A binder at this site on a DUF5655 domain-containing protein from Deltaproteobacteria faced a mixed surface. Greasy side chains from strands and a helix lay beside polar loops and flexible, positively charged residues. The problem was to cover the nonpolar area without depriving nearby polar groups of their hydrogen-bond partners.

Target sequence: MFTIDSEYLWLYNHRMRAVSLFGEKRLVTNRNEKDFAVVEIKIWKVPKSEYYQEGRKFSLFLVYLGEVVIGIDNHKPKGPHLHLGNKKVPYDFKDEETLLVDFWDLVRKAGFEP

Starting nanobody sequence: QVQLQESGGGLVQSGGSLRLSCAASRNISDFFAMGWYRQAPGNQRELVASISFIGITNYVDSVKGRFTISRDIAENTVYLQMNSLNPEDTAVYYCKGWDIEGPGGYDYWGKGTQVTVSS

A model of the two together, with the target as the first chain:
């Protein structure tokens, strides 16, 4: 079966052995519950390579009003990076636990409660 | 070096209103978030209100419905409109900016402005 998830499609087309380590999709709100956003998290273990030196493929997004407003991903060719609206900066990946802590901290700072 | 300068504090009677301003020395759209804290004598500094770079606001329960945080990007200024003030709101109010441009991020604080609410 062919998936329209571009991340999964890329892995499949490159014939990589990938194991899902974590996946979550849920609604988050601010304290007064008047603003809503969607969190989507996907973390895969993949063979280490020139393109995935971390041995991981991941995407963590906060989507508000149809826009990705916060993200951490390691899509090729740039390696791990952080999205803050239109701003992109390198992200220092250590492990998936730290990645999740960092992402949820950013979600809170954007004004949403986990 | 970022500078934050608060103004608009003063003495006001219970039930009155004040508007605090926090002028930034650089473009406030570059901050991840900005907020107002307050500290009364003998107490810890506490968050009052915050506004994120995407405009999401949050308030401590004791000020909901009375205080409104806002920003004017063109003026590089964050505001706190304080209505229905009571003596428990008496404190030094501080502006804070969260900048994550560097490793670990940086917090910037203003010097504070005194708000005193008389009964």
């Amino acid at each position: 079966m062919f998936t329209i998830d571009s991340e999964y499609l890329w892995l499949y087309n490159h014939r990589m052995r990938a194991v899902s380590l974590f996946g979550e999709k849920r609604l988050v709100t601010n304290r007064n519950e008047k603003d809503f956003a969607v969190v989507e998290i996907k973390i895969w273990k993949v063979p280490k390579s020139e393109y995935y030196q971390e041995g991981r493929k991941f995407s963590l997004f906060l989507v508000y009003l149809g826009e990705v407003v916060i993200g951490i991903d390691n899509h090729k060719p740039k390696g791990p990076h952080l999205h803050l609206g239109n701003k992109k900066v390198p992200y220092d990946f250590k492990d998936e636990e730290t990645l999740l802590v960092d992402f949820w901290d950013l979600v809170r700072k954007a004004g949403f409660e986990p | 070096q970022v500078q934050l300068q608060e103004s608009g504090g003063g003495l006001v009677q219970s039930g009155g209103s004040l508007r605090l301003s926090c002028a930034a020395s650089r473009n406030i759209s570059d901050f991840f978030a900005m907020g107002w804290y307050r500290q009364a004598p003998g107490n810890q500094r506490e968050l009052v209100a915050s506004i994120s770079f995407i405009g999401i606001t949050n308030y401590v329960d004791s000020v909901k419905g009375r205080f409104t945080i806002s920003r004017d990007i063109a003026e590089n200024t964050v505001y706190l409109q304080m209505n229905s003030l009571n003596p428990e709101d008496t404190a030094v109010y501080y502006c804070k900016g969260w900048d994550i441009e560097g490793p670990g991020g940086y917090d910037y604080w203003g010097k504070g402005t005194q708000v005193t609410v008389s009964s």

All structures and changes in binding described here came from computation, not measurement. Numbering runs sequentially along each chain rather than following an antibody scheme. Every replacement was made in the nanobody, and each candidate was compared with the parent, the best design up to that point.

## Candidate 1

The replacement p.Ser52Asn altered a CDR2 serine that lay against target Ala110 and hydrogen-bonded to its backbone. The candidate scored below the parent and could not be placed reliably on the target. Asparagine also forms hydrogen bonds, but its larger amide may not have fitted so close to the helix end.

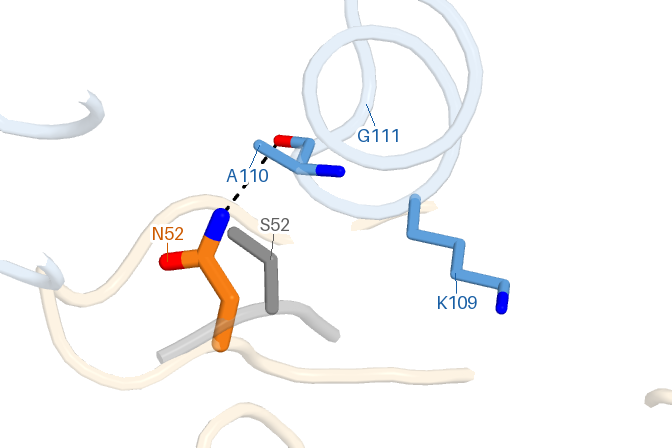
The p.Ser52Asn replacement, with the old side chain in gray, the new one in orange and target Lys109, Ala110 and Gly111 in blue. In every panel, a dashed line is a polar contact in that particular model; the description keeps to bonds found in a majority of the models.

## Candidate 2

In CDR1, p.Phe32Glu replaced a ring that touched target Ile70, Leu84, Leu106, Lys109 and Ala110. The change was computed to be unfavorable, and no dependable binding mode emerged. Despite the nearby lysine, a carboxylate probably paid too much to shed its water in this largely nonpolar patch.

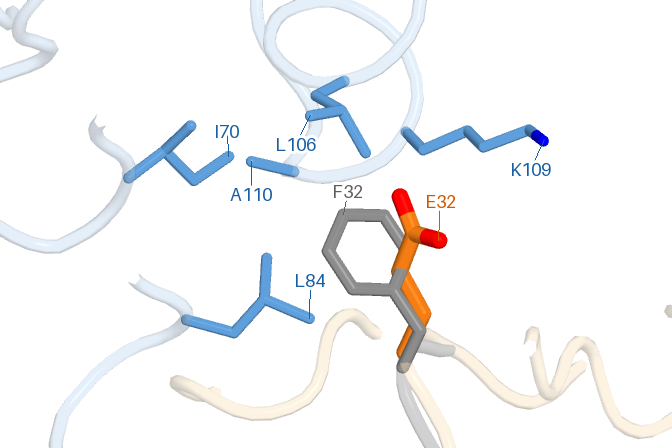
The p.Phe32Glu variant, overlaid on the parent's pose, near target Ile70, Leu84 and Leu106.

## Candidate 3

The pair p.Phe32Pro + p.Ser52His changed both the ring in that patch and the serine bonded to target Ala110. It underperformed in silico, with an uncertain pose. Proline offered less surface and a constrained backbone, while histidine added bulk, and either could have been responsible.

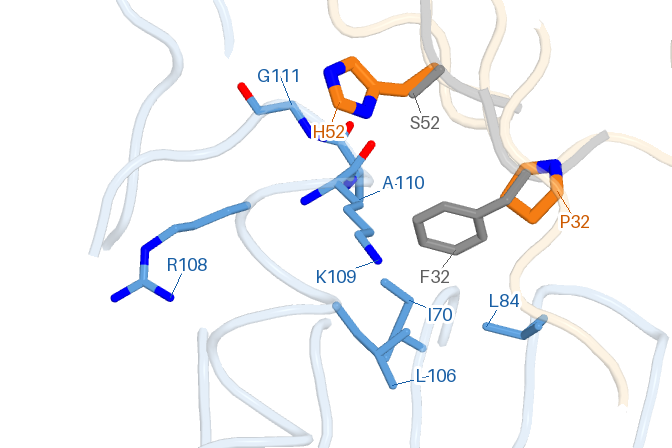
The p.Phe32Pro + p.Ser52His variant, overlaid on the parent's pose, near target Leu84, Leu106 and Ala110.

## Candidate 4

With p.Ser52Arg + p.Asn58Tyr, the serine at target Ala110 was exchanged along with a CDR2 asparagine that hydrogen-bonded to the backbones of target Arg31 and Gly111. The combination was predicted to diminish binding and gave no trustworthy complex. Two larger residues may have crowded out the short backbone contacts.

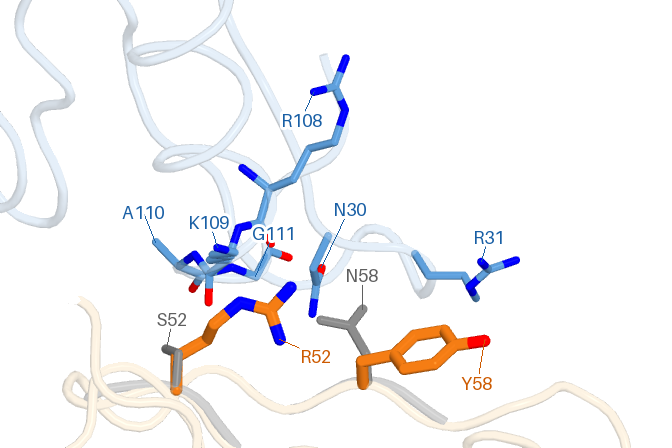
The p.Ser52Arg + p.Asn58Tyr variant, overlaid on the parent's pose, near target Arg31, Ala110 and Gly111.

## Candidate 5

Two CDR2 neighbors changed in p.Phe53Trp + p.Ile54Lys. The phenylalanine had rested against target Ile70 and Leu84, and the isoleucine against target Tyr64 and Val69. This candidate scored below the parent, its position unresolved. A wider ring, a charge on a greasy surface, or both might have been at fault.

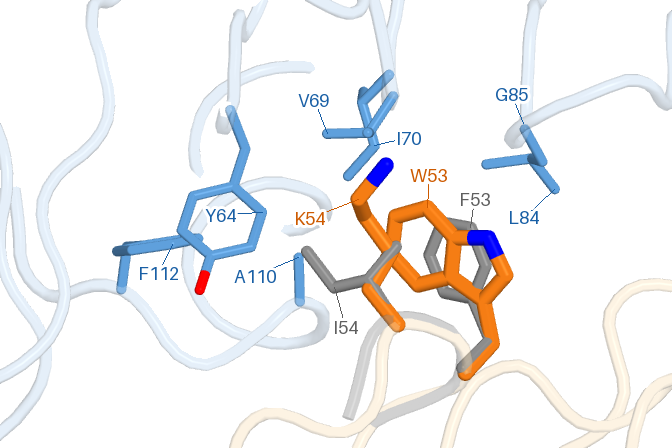
The p.Phe53Trp + p.Ile54Lys variant, overlaid on the parent's pose, near target Tyr64, Val69, Ile70 and Leu84.

## Candidate 6

Next, p.Phe32Tyr + p.Ile56Gly added a hydroxyl to the ring beside target Leu106 and removed a CDR2 side chain that touched target Asn30, Asp35, Tyr64, Gly111 and Phe112. The pair was computed to be unfavorable, and its docking was unreliable. Losing the isoleucine's broad contact was a plausible cause, although the tyrosine could not be excluded.

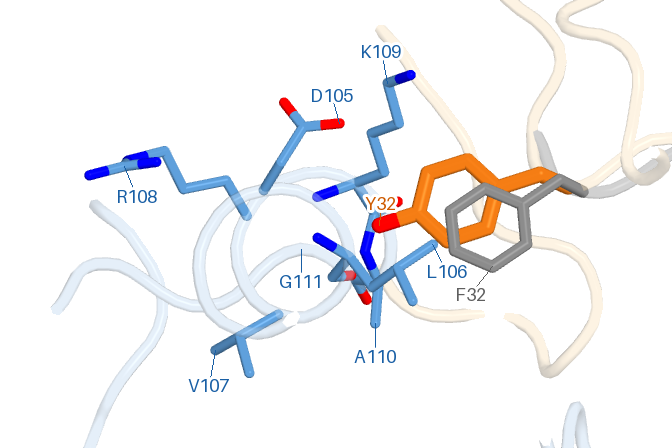
The p.Phe32Tyr replacement, overlaid on the parent's pose, near target Leu106, Lys109 and Ala110.

## Candidate 7

In p.Phe32Tyr + p.Ser52Gln, the same ring change accompanied a lengthening of the residue bonded to target Ala110. The candidate underperformed in silico and found no well-defined pose. Glutamine continued a pattern in which larger residues at nanobody position 52 fared poorly, but its effect was not isolated.

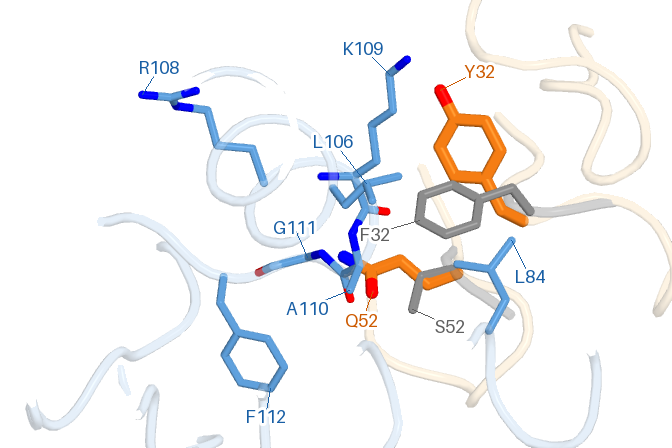
The p.Phe32Tyr + p.Ser52Gln variant, overlaid on the parent's pose, near target Leu106, Ala110 and Gly111.

## Candidate 8

The replacements p.Ser52Ile + p.Ile54Leu removed the hydroxyl at target Ala110 and shifted the branch point of the side chain touching target Tyr64 and Val69. Binding was predicted to diminish, and the arrangement of the complex was doubtful. The first change seemed the likelier cause, since it both added bulk and gave up a hydrogen-bond donor.

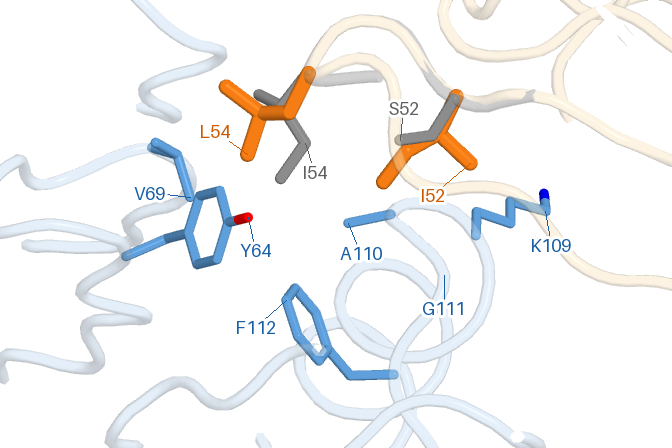
The p.Ser52Ile + p.Ile54Leu variant, overlaid on the parent's pose, near target Tyr64, Val69 and Ala110.

## Candidate 9

In CDR3, p.Trp98Tyr replaced a tryptophan that had no consistent contact with the target. The candidate scored above the parent and took its place. The new tyrosine lay against target Lys109, perhaps because a smaller ring settled more easily along the lysine's hydrocarbon stem.

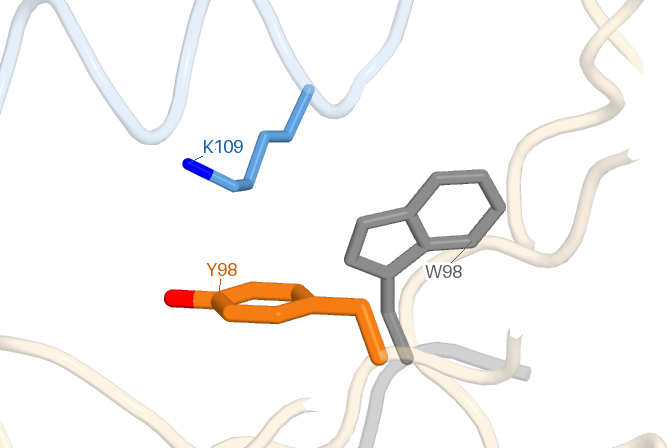
The p.Trp98Tyr replacement beside target Lys109.

## Candidate 10

The pair p.Asn58Asp + p.Tyr98Trp changed the amide bonded to the backbones of target Arg31 and Gly111 and reversed the replacement beside target Lys109. It scored far below the parent and lacked a credible pose. Because the starting design had docked with the tryptophan, suspicion fell on the aspartate, which matches asparagine in size but cannot donate hydrogen bonds to backbone carbonyls.

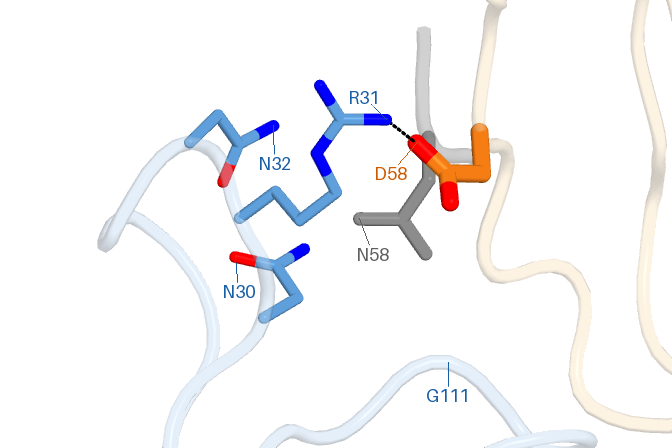
The p.Asn58Asp replacement near target Arg31 and Gly111.

## Candidate 11

On its own, p.Ile56Leu reshaped the side chain that touched target Asn30, Asp35, Tyr64, Gly111 and Phe112. The candidate scored about level with the parent, which was retained. Leucine contacted target Glu33 and Phe112. Nanobody Asn58 lost both of its bonds to the target backbone, while the backbone of nanobody Thr57 gained one to target Asn32, so losses and gains may have offset each other.

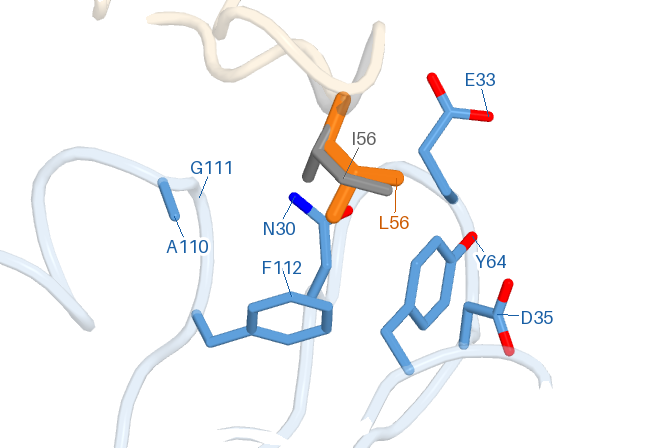
The p.Ile56Leu replacement near target Asn30, Glu33 and Phe112.

## Candidate 12

The single replacement p.Ser52His put a ring in place of the hydroxyl bonded to target Ala110. It was predicted to diminish binding sharply, and no reliable complex formed in the model. Histidine was thus damaging without any accompanying change, which supported the inference that this position had little spare room.

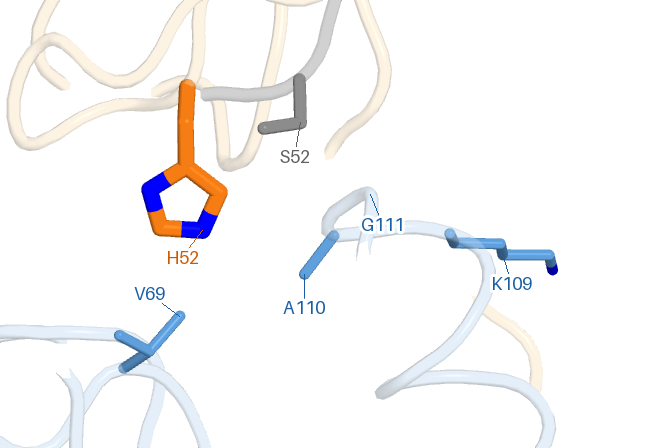
The p.Ser52His replacement near target Lys109, Ala110 and Gly111.

## Candidate 13

In p.Asn58His + p.Tyr59Val, the asparagine bonded to target Arg31 and Gly111 was replaced together with a CDR2 tyrosine that only grazed target Asn32. The pair underperformed in silico, and its placement was uncertain. Histidine may not have reproduced the amide's bonding geometry, though the valine could also have disturbed the nanobody itself.

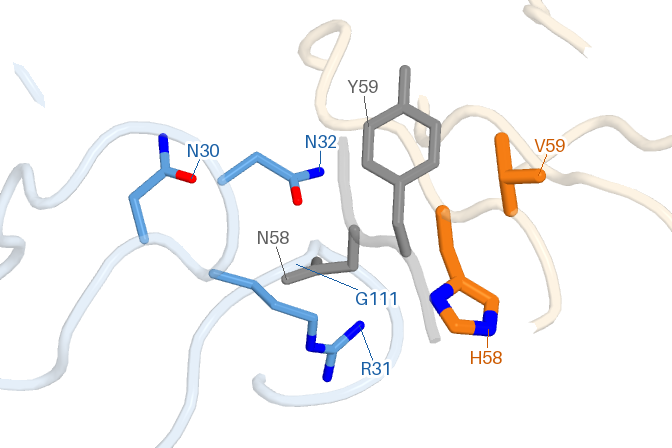
The p.Asn58His + p.Tyr59Val replacements near target Arg31, Asn32 and Gly111.

## Candidate 14

The combination p.Ile56Ser + p.Asn58His altered two residues that met target Gly111, one through nonpolar contact and the other through a hydrogen bond. It was computed to be strongly unfavorable, with no convincing pose. The larger decline than in the previous candidate suggested that a small polar residue at nanobody position 56 carried its own cost.

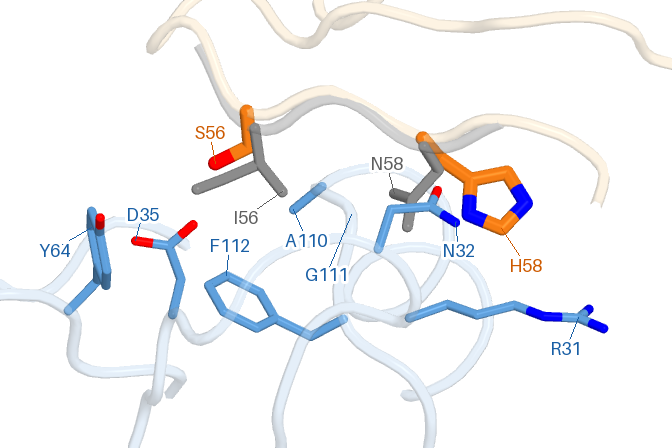
The p.Ile56Ser + p.Asn58His variant, overlaid on the parent's pose, near target Arg31, Gly111 and Phe112.

## Candidate 15

Two rings were exchanged in p.Phe32Arg + p.Phe53Gly. The first occupied the patch around target Leu84 and Leu106, and the second touched target Val69 and Ile70 in this parent. The candidate scored far below the parent and could not be positioned with confidence. It probably uncovered much of the greasy surface while bringing a positive charge near target Lys109.

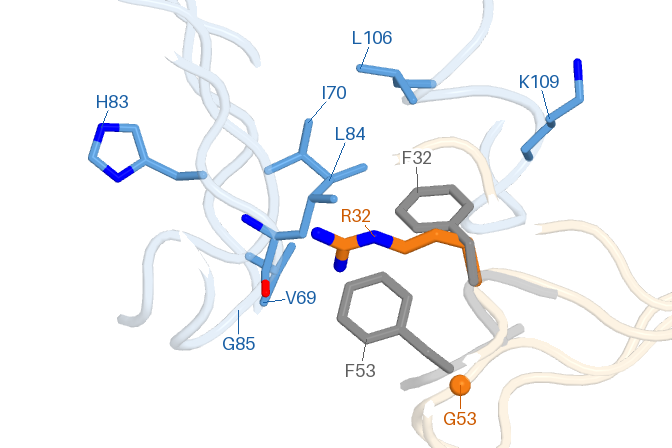
The p.Phe32Arg + p.Phe53Gly variant, overlaid on the parent's pose, near target Val69, Ile70, Leu84 and Lys109.

## Candidate 16

The pair p.Phe32Tyr + p.Glu101Gln modified the ring beside target Leu106 and neutralized a CDR3 glutamate. That glutamate had formed a salt bridge with target Lys87 in the starting design but had no persistent contact in the parent. The candidate outperformed the parent in silico, and both replacements were carried forward.

Tyrosine kept the ring's contacts, except with target Ile70, and added a hydrogen bond to the backbone of target Leu106. Glutamine made no lasting contact. The new bond was a reasonable explanation, though the two effects were not separated. It also seemed more likely now that tyrosine's partners had caused the declines in candidates 6 and 7.

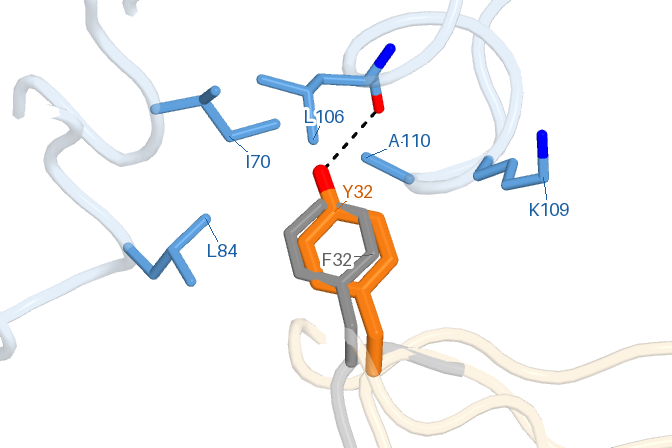
The p.Phe32Tyr replacement near target Leu84, Leu106, Lys109 and Ala110.

## Candidate 17

In p.Ala33Leu + p.Thr57Trp, a CDR1 alanine that brushed target Lys109 was enlarged, as was a CDR2 threonine whose backbone bonded to target Asn30. The pair was predicted to boost binding greatly and became the parent.

Leucine still only brushed the lysine, whereas tryptophan lay against target Asn32 and hydrogen-bonded to it through both backbone and side chain. Nanobody Phe53 gained contact with target Val69, and nanobody Asp99 formed a salt bridge with target Lys87. Meanwhile, nanobody Ile56 left target Asp35 and Tyr64, and nanobody Asn58 lost its bond to target Arg31. The indole's combination of a broad face and a hydrogen-bond donor may have suited the polar loop, but neither replacement was tested alone.

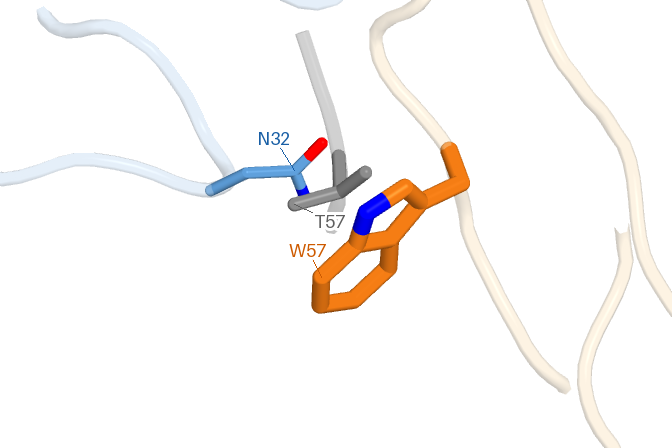
The p.Thr57Trp replacement beside target Asn32.

## Candidate 18

Within CDR3, p.Asp99Glu + p.Pro103Gly lengthened the acid paired with target Lys87 and removed a proline that touched target Tyr91. This candidate scored above the parent and succeeded it. Yet glutamate only skimmed the lysine, and glycine had no stable contact. The contacts did not explain the gain.

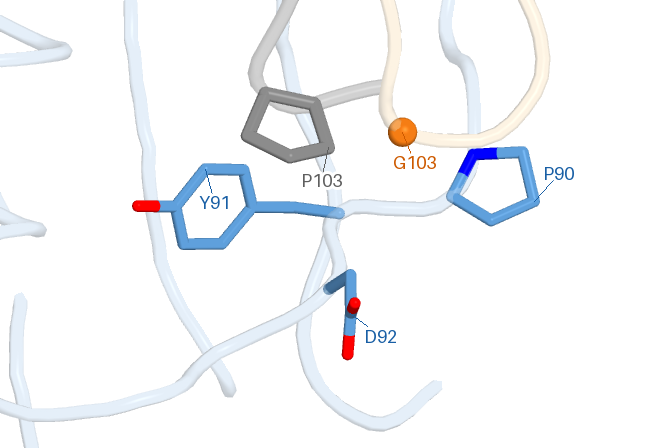
The p.Pro103Gly replacement, with the parent overlaid on the new pose, near target Pro90, Tyr91 and Asp92.

## Candidate 19

The replacement p.Ile56Asn made a polar residue of one that now touched target Asn30, Ala110, Gly111 and Phe112. It was computed to be unfavorable, and the parent was kept.

Asparagine hydrogen-bonded to target Asn30 and to the backbones of target Ala110 and Gly111, but no longer touched target Phe112. Three nanobody neighbors also lost interactions: Ile54 its contact with target Val69, Trp57 its side-chain bond to target Asn32, and Asn58 its contact with target Arg31. The added hydrogen bonds apparently did not repay the lost nonpolar contact and the disturbance of CDR2.

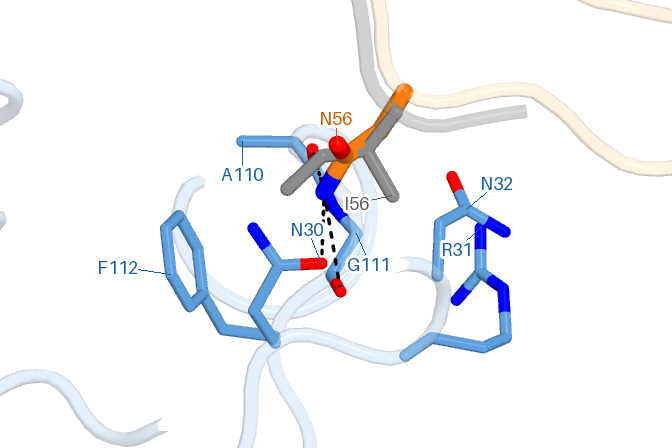
The p.Ile56Asn replacement near target Asn30, Ala110, Gly111 and Phe112.

## The resulting design

Candidate 18 was the best overall. It carried p.Phe32Tyr + p.Ala33Leu + p.Thr57Trp + p.Trp98Tyr + p.Asp99Glu + p.Glu101Gln + p.Pro103Gly, scored far above the starting design and had a confidently predicted interface.

Final nanobody sequence: QVQLQESGGGLVQSGGSLRLSCAASRNISDFYLMGWYRQAPGNQRELVASISFIGIWNYVDSVKGRFTISRDIAENTVYLQMNSLNPEDTAVYYCKGYEIQGGGGYDYWGKGTQVTVSS

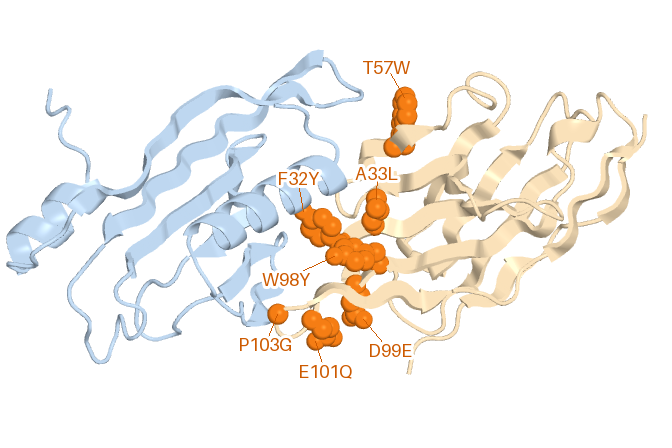
The whole final complex, with the target in pale blue, the nanobody in pale orange and side chains that differ from the start as orange spheres.

The predictions favored an aromatic ring at nanobody position 32, covering target Leu84, Leu106, Lys109 and Ala110, with tyrosine also reaching the backbone of target Leu106. Nanobody Phe53, Ile54 and Ile100 extended the nonpolar cover over target Val69, Leu84 and Phe112, and nanobody Tyr98 lay against target Lys109. Position 56 of the nanobody suited a branched hydrocarbon, either isoleucine or leucine, next to target Phe112.

At the polar edge, the predictions favored a small serine at nanobody position 52, bonded to the backbone of target Ala110. The best design also had nanobody Trp57 against target Asn32 and kept nanobody Asn58 beside target Arg31. Salt bridges to target Lys87 appeared dispensable.

The changes to avoid, on the computed evidence, were charge at nanobody position 32, added bulk at 52, polar or very small residues at 56, and departures from asparagine at 58, although several of these were seen only in combination. Extra hydrogen bonds accompanied predicted gains when the surrounding nonpolar contacts were largely preserved.